Engineer: How does a small helical protein grip a surface where leucines and aromatic rings lie among charged side chains? The target is a sigma-70 family RNA polymerase sigma factor from Chitinophaga, possibly just one domain of it.

Target: MHLQLNNLSDKELLLRFRKFREREAAGVLLERYSHLLVAVCLPGLDAQHPADTVFPDLTVRLYNQMQGATGKMNDTIHGTVQQYFGKIRKGSGPQPAVRELEYRIEQAGSNPIEKTALAVRLENALGRLIPEDSELLNEFYLEHITLREIARRRNTAPAQIRERLRGIRQMVAGFMKEAAYE

Starting minibinder: DKELKELYKEFRKNYKRFKDDDDDDGGDNYKIFLVLMIKKLAKLAKKIKKKDPLVYFEIKVFIYYIIENL

Computed backbone of the complex, before any changes:
């Protein structure tokens, strides 16, 4: 159970991963340190190193390093990212927020990034939509279906679909403002 | 892995499509797209968790990257 493993220290999770082949323990560690991995990588991302290439590669490298590394997760992450980019200098580039996150992860074993709360609020707001509107969002945003094609399928005008999407976006924005977060 | 690669292609295609479309107040296309992608990636992660823990890890990290873009 993820919740039960979430209470374990890094040391115990690494032991379970390395000695007992409990892959879910590695998953808990990766989730715990996802914020740090992203924060350390952000300065290296650009048009030549896009996120959808970098993070899959880094995940594999970090997973492999976790199997053999004896140091702290923070050092493993920094080392992995430094090797990957070849240009990330020790002590340069890390922002104060990264250092604070590292400290919190080591002390609490939790993921304290505030943008996770924003994502939950937005997901909750989207969940308040009626099924027809939720399907419209999937068609337009995820399935690459044009307004013209959606309108054709629904026997209506593209302008009416555009107006409905605008109404949905305004409704979601209202829900987000009602659910102020901390 | 193959399904995840298709999701990455979908992300990059739609990211460019919606990034160039400027903000609407309080619920812009970009943020809605990002959260819908998170939801889709989370569903894949749930399916793959026991089958391929490495792909599961990849998905979780990419979800968090998307969260950083909110």

Analyst: It has to cover the oily patches without stranding the charges. Binder helices 1 and 2 meet the region around target Y141 and L142, while helix 3 lies against target L37, V38 and F55. Every structure and outcome here is computed, and none is measured.

Engineer: What does K19P do in binder helix 1?

Analyst: The mutant ranks worse. The lysine has no lasting target contact, yet with proline the binder cannot be placed reliably. Proline lacks a backbone NH, so it may disturb the helix.

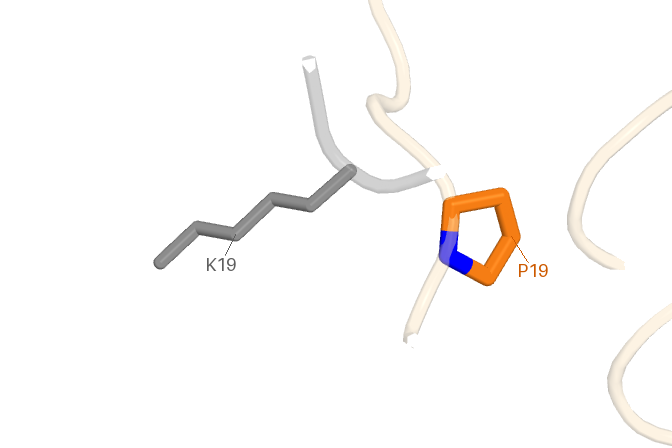
K19P is overlaid on the earlier pose, with the old side chain gray, the new one orange and no target residue (blue in the close-ups) near enough to draw. Each close-up shows one of several predicted models, with close polar atoms joined by dashes; only those that persist from model to model count as bonds in the text.

Engineer: And E58I, in helix 3?

Analyst: Predicted binding is weaker. The glutamate rests against target P56 and T59, and the isoleucine mutant has no dependable pose. This spot may need a flexible side chain with a polar tip.

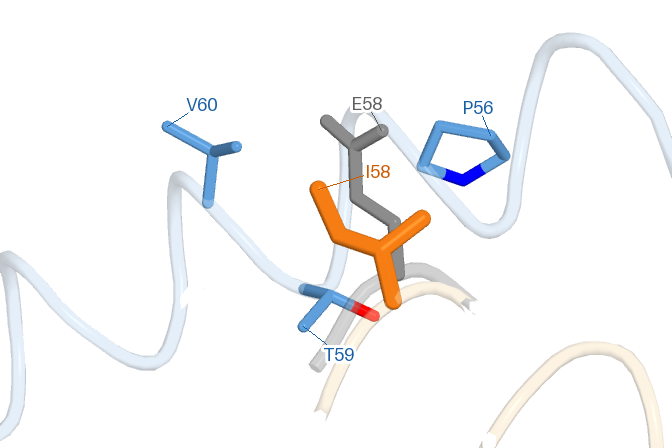
E58I is shown with target P56, T59 and V60.

Engineer: How about K49L, in helix 2?

Analyst: It is disfavored by the calculation. The lysine makes no persistent contact, so contacts do not explain why leucine leaves the binder's placement uncertain.

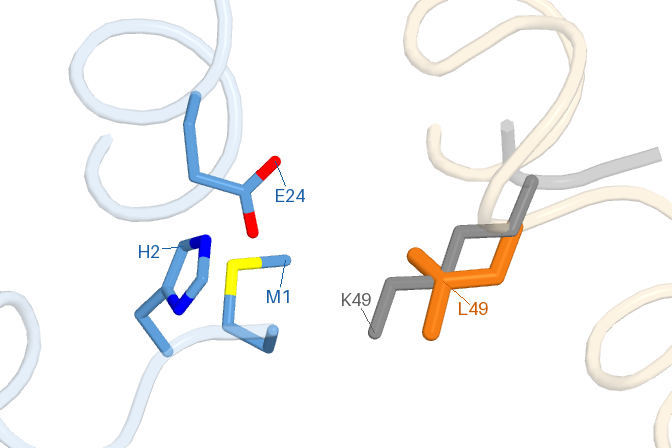
K49L is shown with target M1, H2 and E24.

Engineer: What about N29I, in the same helix?

Analyst: The predicted effect is negative. The asparagine hydrogen-bonds to target Y141 and R169, which an isoleucine side chain cannot do. That plausibly explains why no reliable complex emerges.

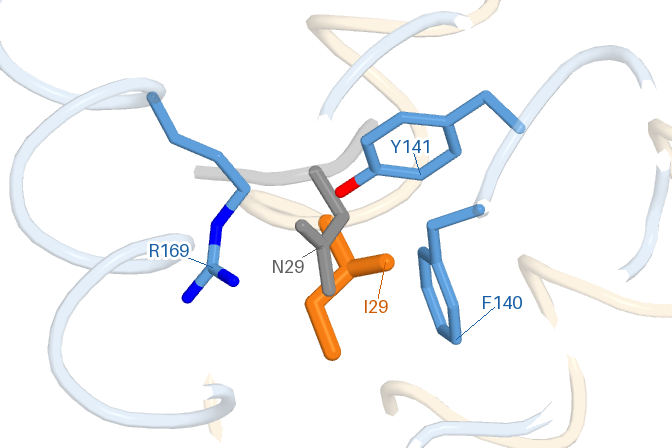
N29I is shown with target F140, Y141 and R169.

Engineer: Suppose R17L in helix 1 is paired with F57L in helix 3?

Analyst: The pair comes out behind in the prediction. Binder R17 hydrogen-bonds to the backbone of target F140, and binder F57 covers target L30 and T59. Leucine offers neither that hydrogen bond nor a broad ring. The pose becomes uncertain, and either swap could be responsible.

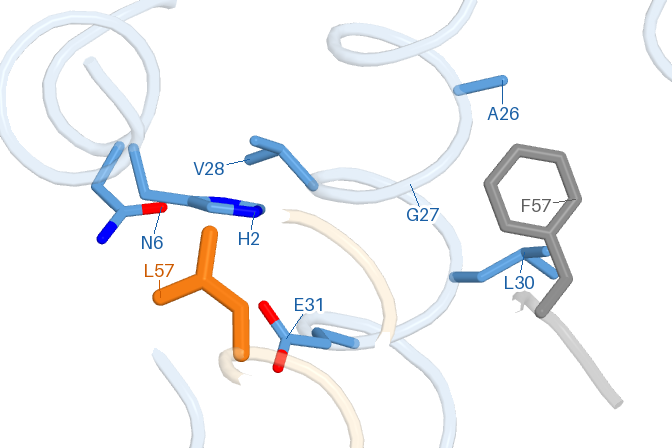
F57L is overlaid on the earlier pose near target G27, L30 and E31.

Engineer: And E58F with Y65E, both in helix 3?

Analyst: This mutant ranks worse, with no trustworthy pose. Binder Y65 nestles among target V38, L42, L45, A51 and F55, where burying a carboxylate should be costly. But the glutamate beside target P56 and T59 goes too, so the blame cannot be assigned.

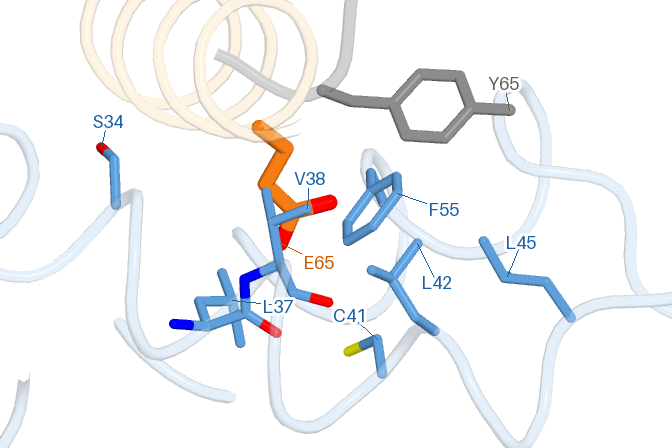
Y65E is overlaid on the earlier pose among target V38, L42, L45 and F55.

Engineer: What happens with I32L plus K49L, in helix 2?

Analyst: Predicted binding is weaker. Binder I32 leans on target Y141 and R169, and the mutant's placement is unresolved. K49L does that alone, so this says little about leucine at 32.

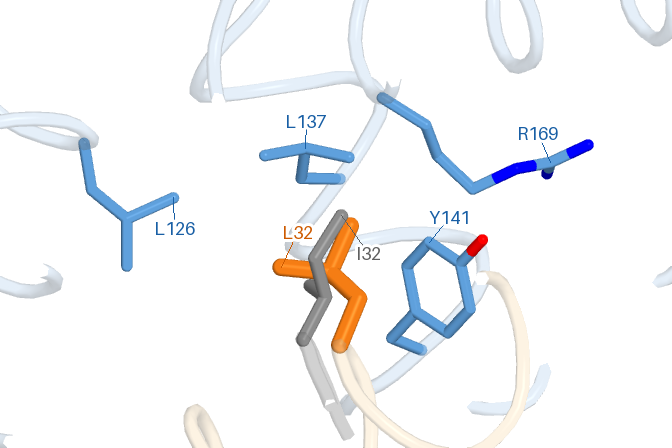
I32L is shown with target L126, L137, Y141 and R169.

Engineer: How does E58D fare?

Analyst: The calculation disfavors it, and the pose is unreliable. Aspartate keeps the charge but is one carbon shorter, so glutamate's reach toward target P56 and T59 may matter.

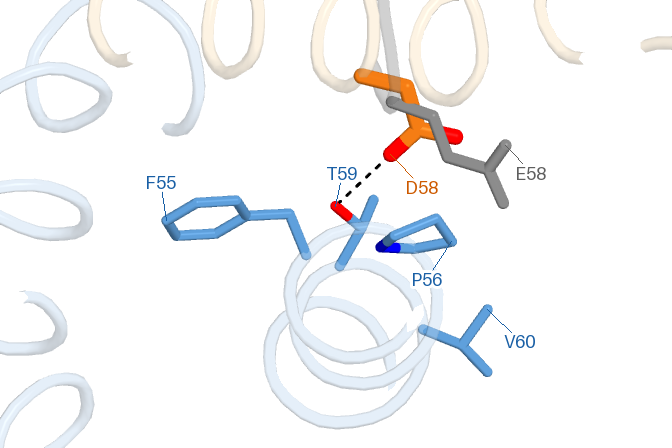
E58D is shown with target F55, P56, T59 and V60.

Engineer: And E58Y?

Analyst: It comes out behind in the prediction, again without a clear pose. Branched, shorter and aromatic replacements all trail glutamate, suggesting that its shape and charge together suit the space by target P56 and T59.

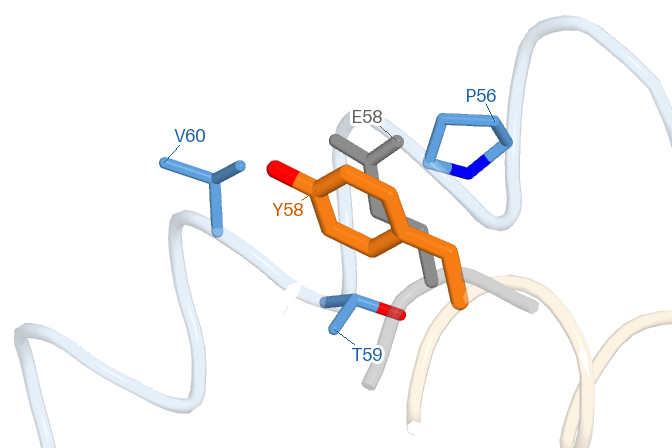
E58Y is shown with target P56, T59 and V60.

Engineer: What does V35G do in helix 2?

Analyst: Its predicted effect is positive, making this the best design so far. Valine presses against target L122, E123 and L126, whereas glycine only grazes the leucines. Meanwhile binder I32 reaches target V172, and binder R12 gains a hydrogen bond to target T53. Glycine usually destabilizes helices, but removing bulk here may let the binder settle closer.

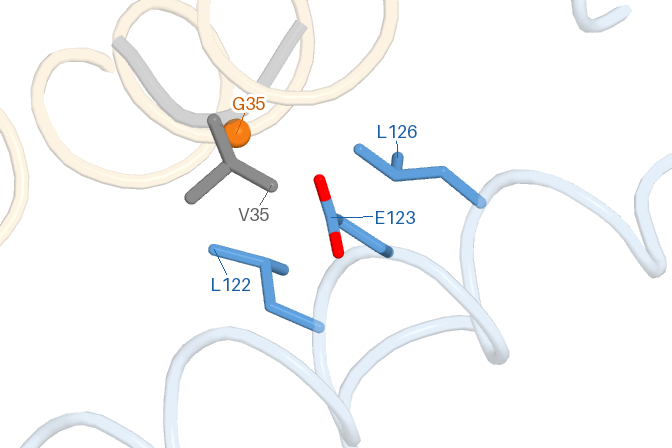
V35G is shown with target L122, E123 and L126.

Engineer: With V35G kept, what about D28E in that helix?

Analyst: The ranking is essentially unchanged, so D28 stays. Both acids merely brush target R169, and the extra length adds no salt bridge.

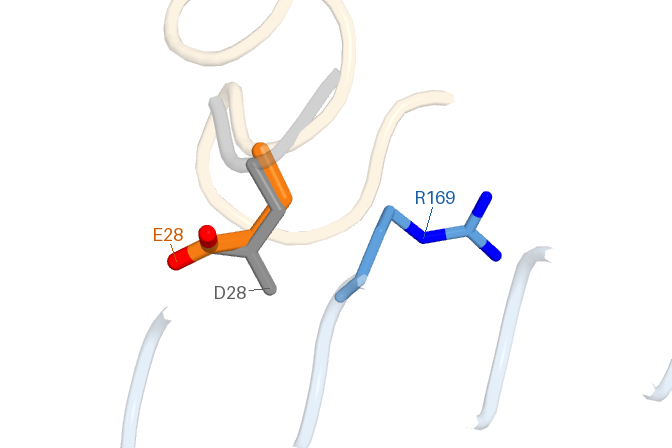
D28E is shown with target R169.

Engineer: And K39M with A42K, also in helix 2?

Analyst: Predicted binding is stronger, and both swaps join the best design so far. The old residues have only glancing contacts. Now the methionine lies against target E123 and L126, while the new lysine forms a salt bridge with that glutamate. Binder D25 also pairs with target R166. Matching nonpolar and charged groups to suitable partners probably helps, though neither swap is isolated.

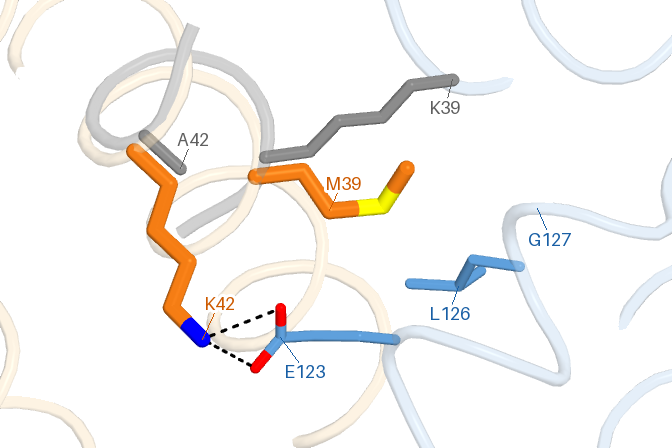
K39M and A42K are shown with target E123, L126 and G127.

Engineer: What follows from Y8K and R12K in helix 1?

Analyst: The mutant ranks worse and is dropped. Lysine at 12 retains the salt bridge to target D52, but lysine at 8 hardly meets target D52 and P56, which the tyrosine covers. Binder F18 also leaves target F140, and binder F62 leaves target A51 and D52. Lost aromatic packing is a possible cause, but the swaps come together.

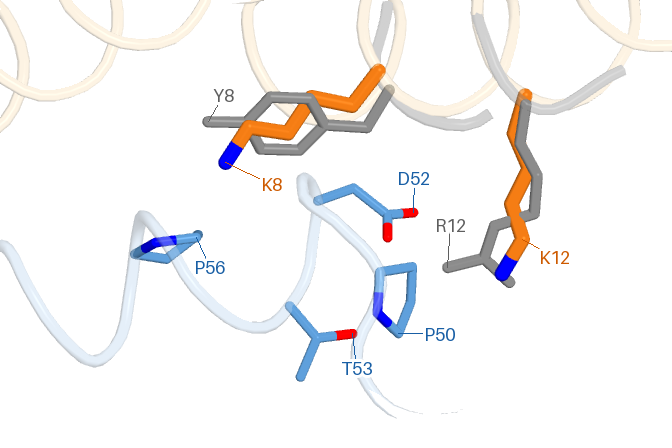
Y8K and R12K are shown with target P50, D52, T53 and P56.

Engineer: How about K60R, in helix 3?

Analyst: The predicted effect is neutral, so K60 remains. Arginine keeps the salt bridge to target E31, though not the lysine's packing against it. Either positive charge seems to serve.

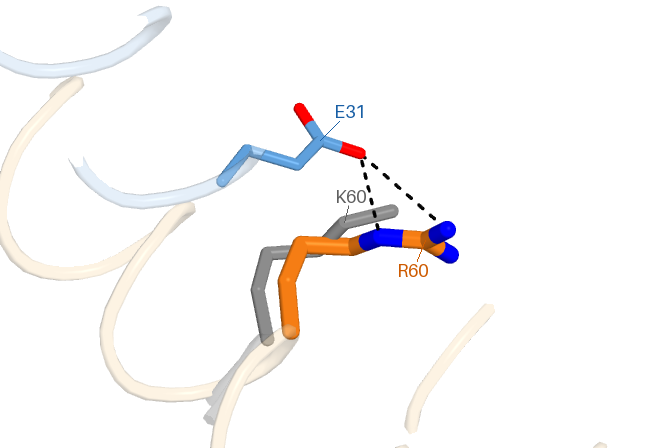
K60R is shown with target E31.

Engineer: And E10I, in helix 1?

Analyst: It is favored by the calculation and enters the best design so far. Glutamate only skims target L142, while isoleucine sits against it, presumably a better match for that oily side chain. Elsewhere, binder D52 gains a salt bridge to target R23, although binder N14 loses a hydrogen bond to the backbone of target Y141.

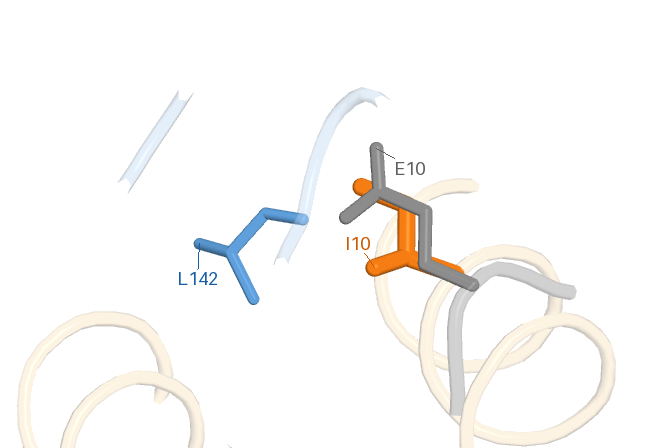
E10I is shown with target L142.

Engineer: What does P53W do at the start of helix 3?

Analyst: It ranks far worse, so the proline stays. That residue rests against target R23, and with tryptophan no credible pose is found. The large ring may crowd the site, or the helix may depend on proline's rigid start.

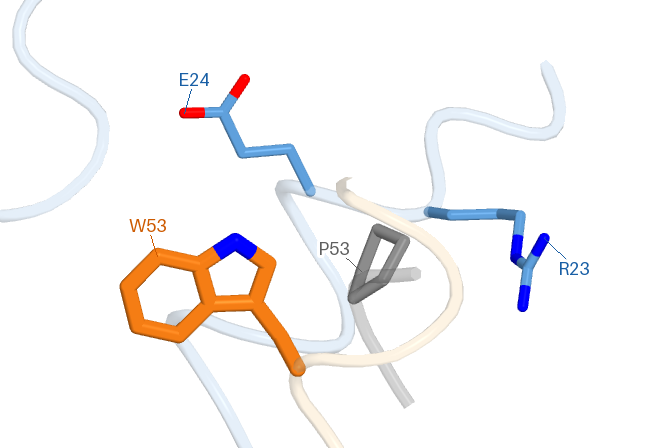
P53W is overlaid on the earlier pose beside target R23 and E24.

Engineer: And Y8M with L70W, at the binder's tail?

Analyst: Predicted binding is much weaker, and neither is kept. Tryptophan holds the leucine's contact with target A119 and adds target L122, while binder Y56 gains a hydrogen bond to target E31. Methionine, however, largely gives up the tyrosine's hold on target D52 and P56. That echoes Y8K, but neither mutant isolates position 8, and the contacts do not explain so large a drop.

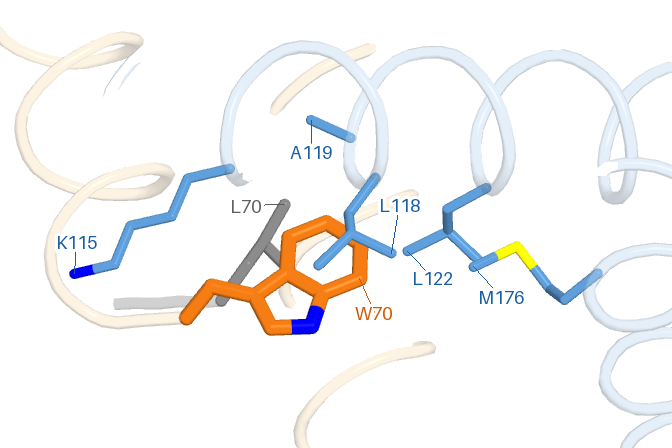
L70W is shown with target K115, L118, A119 and L122.

Engineer: What about R17W with F33L?

Analyst: They come out behind in the prediction and are set aside. Tryptophan lies against target F140 but forfeits the arginine's hydrogen bond to that backbone and its contact with target H144. Leucine, in helix 2, keeps target Y141 but loses the phenylalanine's reach to target L142. Either loss might account for the result.

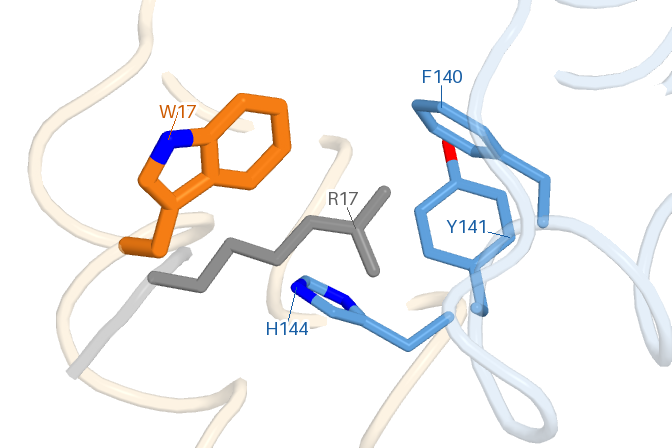
R17W is shown with target F140, Y141 and H144.

Engineer: Which design is best overall?

Analyst: The one carrying E10I, V35G, K39M and A42K. It ranks far better than the start, and its interface is predicted with confidence.

Final sequence: DKELKELYKIFRKNYKRFKDDDDDDGGDNYKIFLGLMIMKLKKLAKKIKKKDPLVYFEIKVFIYYIIENL

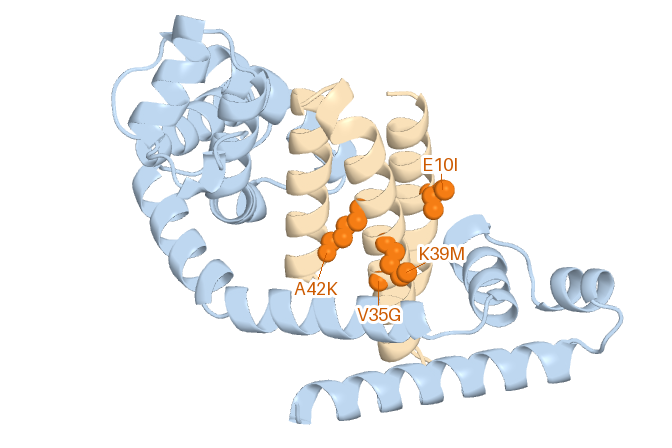
The final complex has the target pale blue, the binder pale orange and the side chains changed from the start as orange spheres.

Engineer: So what does this target want from a binder?

Analyst: The predictions favor nonpolar cover for target L137, Y141 and L142, supplied by binder I10, I32, F33 and L36. Near target L122, E123 and L126, they favor minimal bulk at binder 35, with methionine at 39 and lysine at 42 as a pair. Binder F57, V61 and Y65 cover the other oily patch, around target L30, L37, V38 and F55, and Y8 lies over target P56.

Among polar groups, they favor binder N29 for target Y141 and R169, glutamate at binder 58, and a positive charge at 60 for target E31. Binder R12 pairs with target D52, and binder R17 bonds to the backbone of target F140.

They disfavor proline at binder 19, isoleucine at 29, leucine at 49 and especially tryptophan at 53. Replacing binder Y8, R17, F33, F57 or Y65 also looks risky, although that evidence comes only from paired swaps.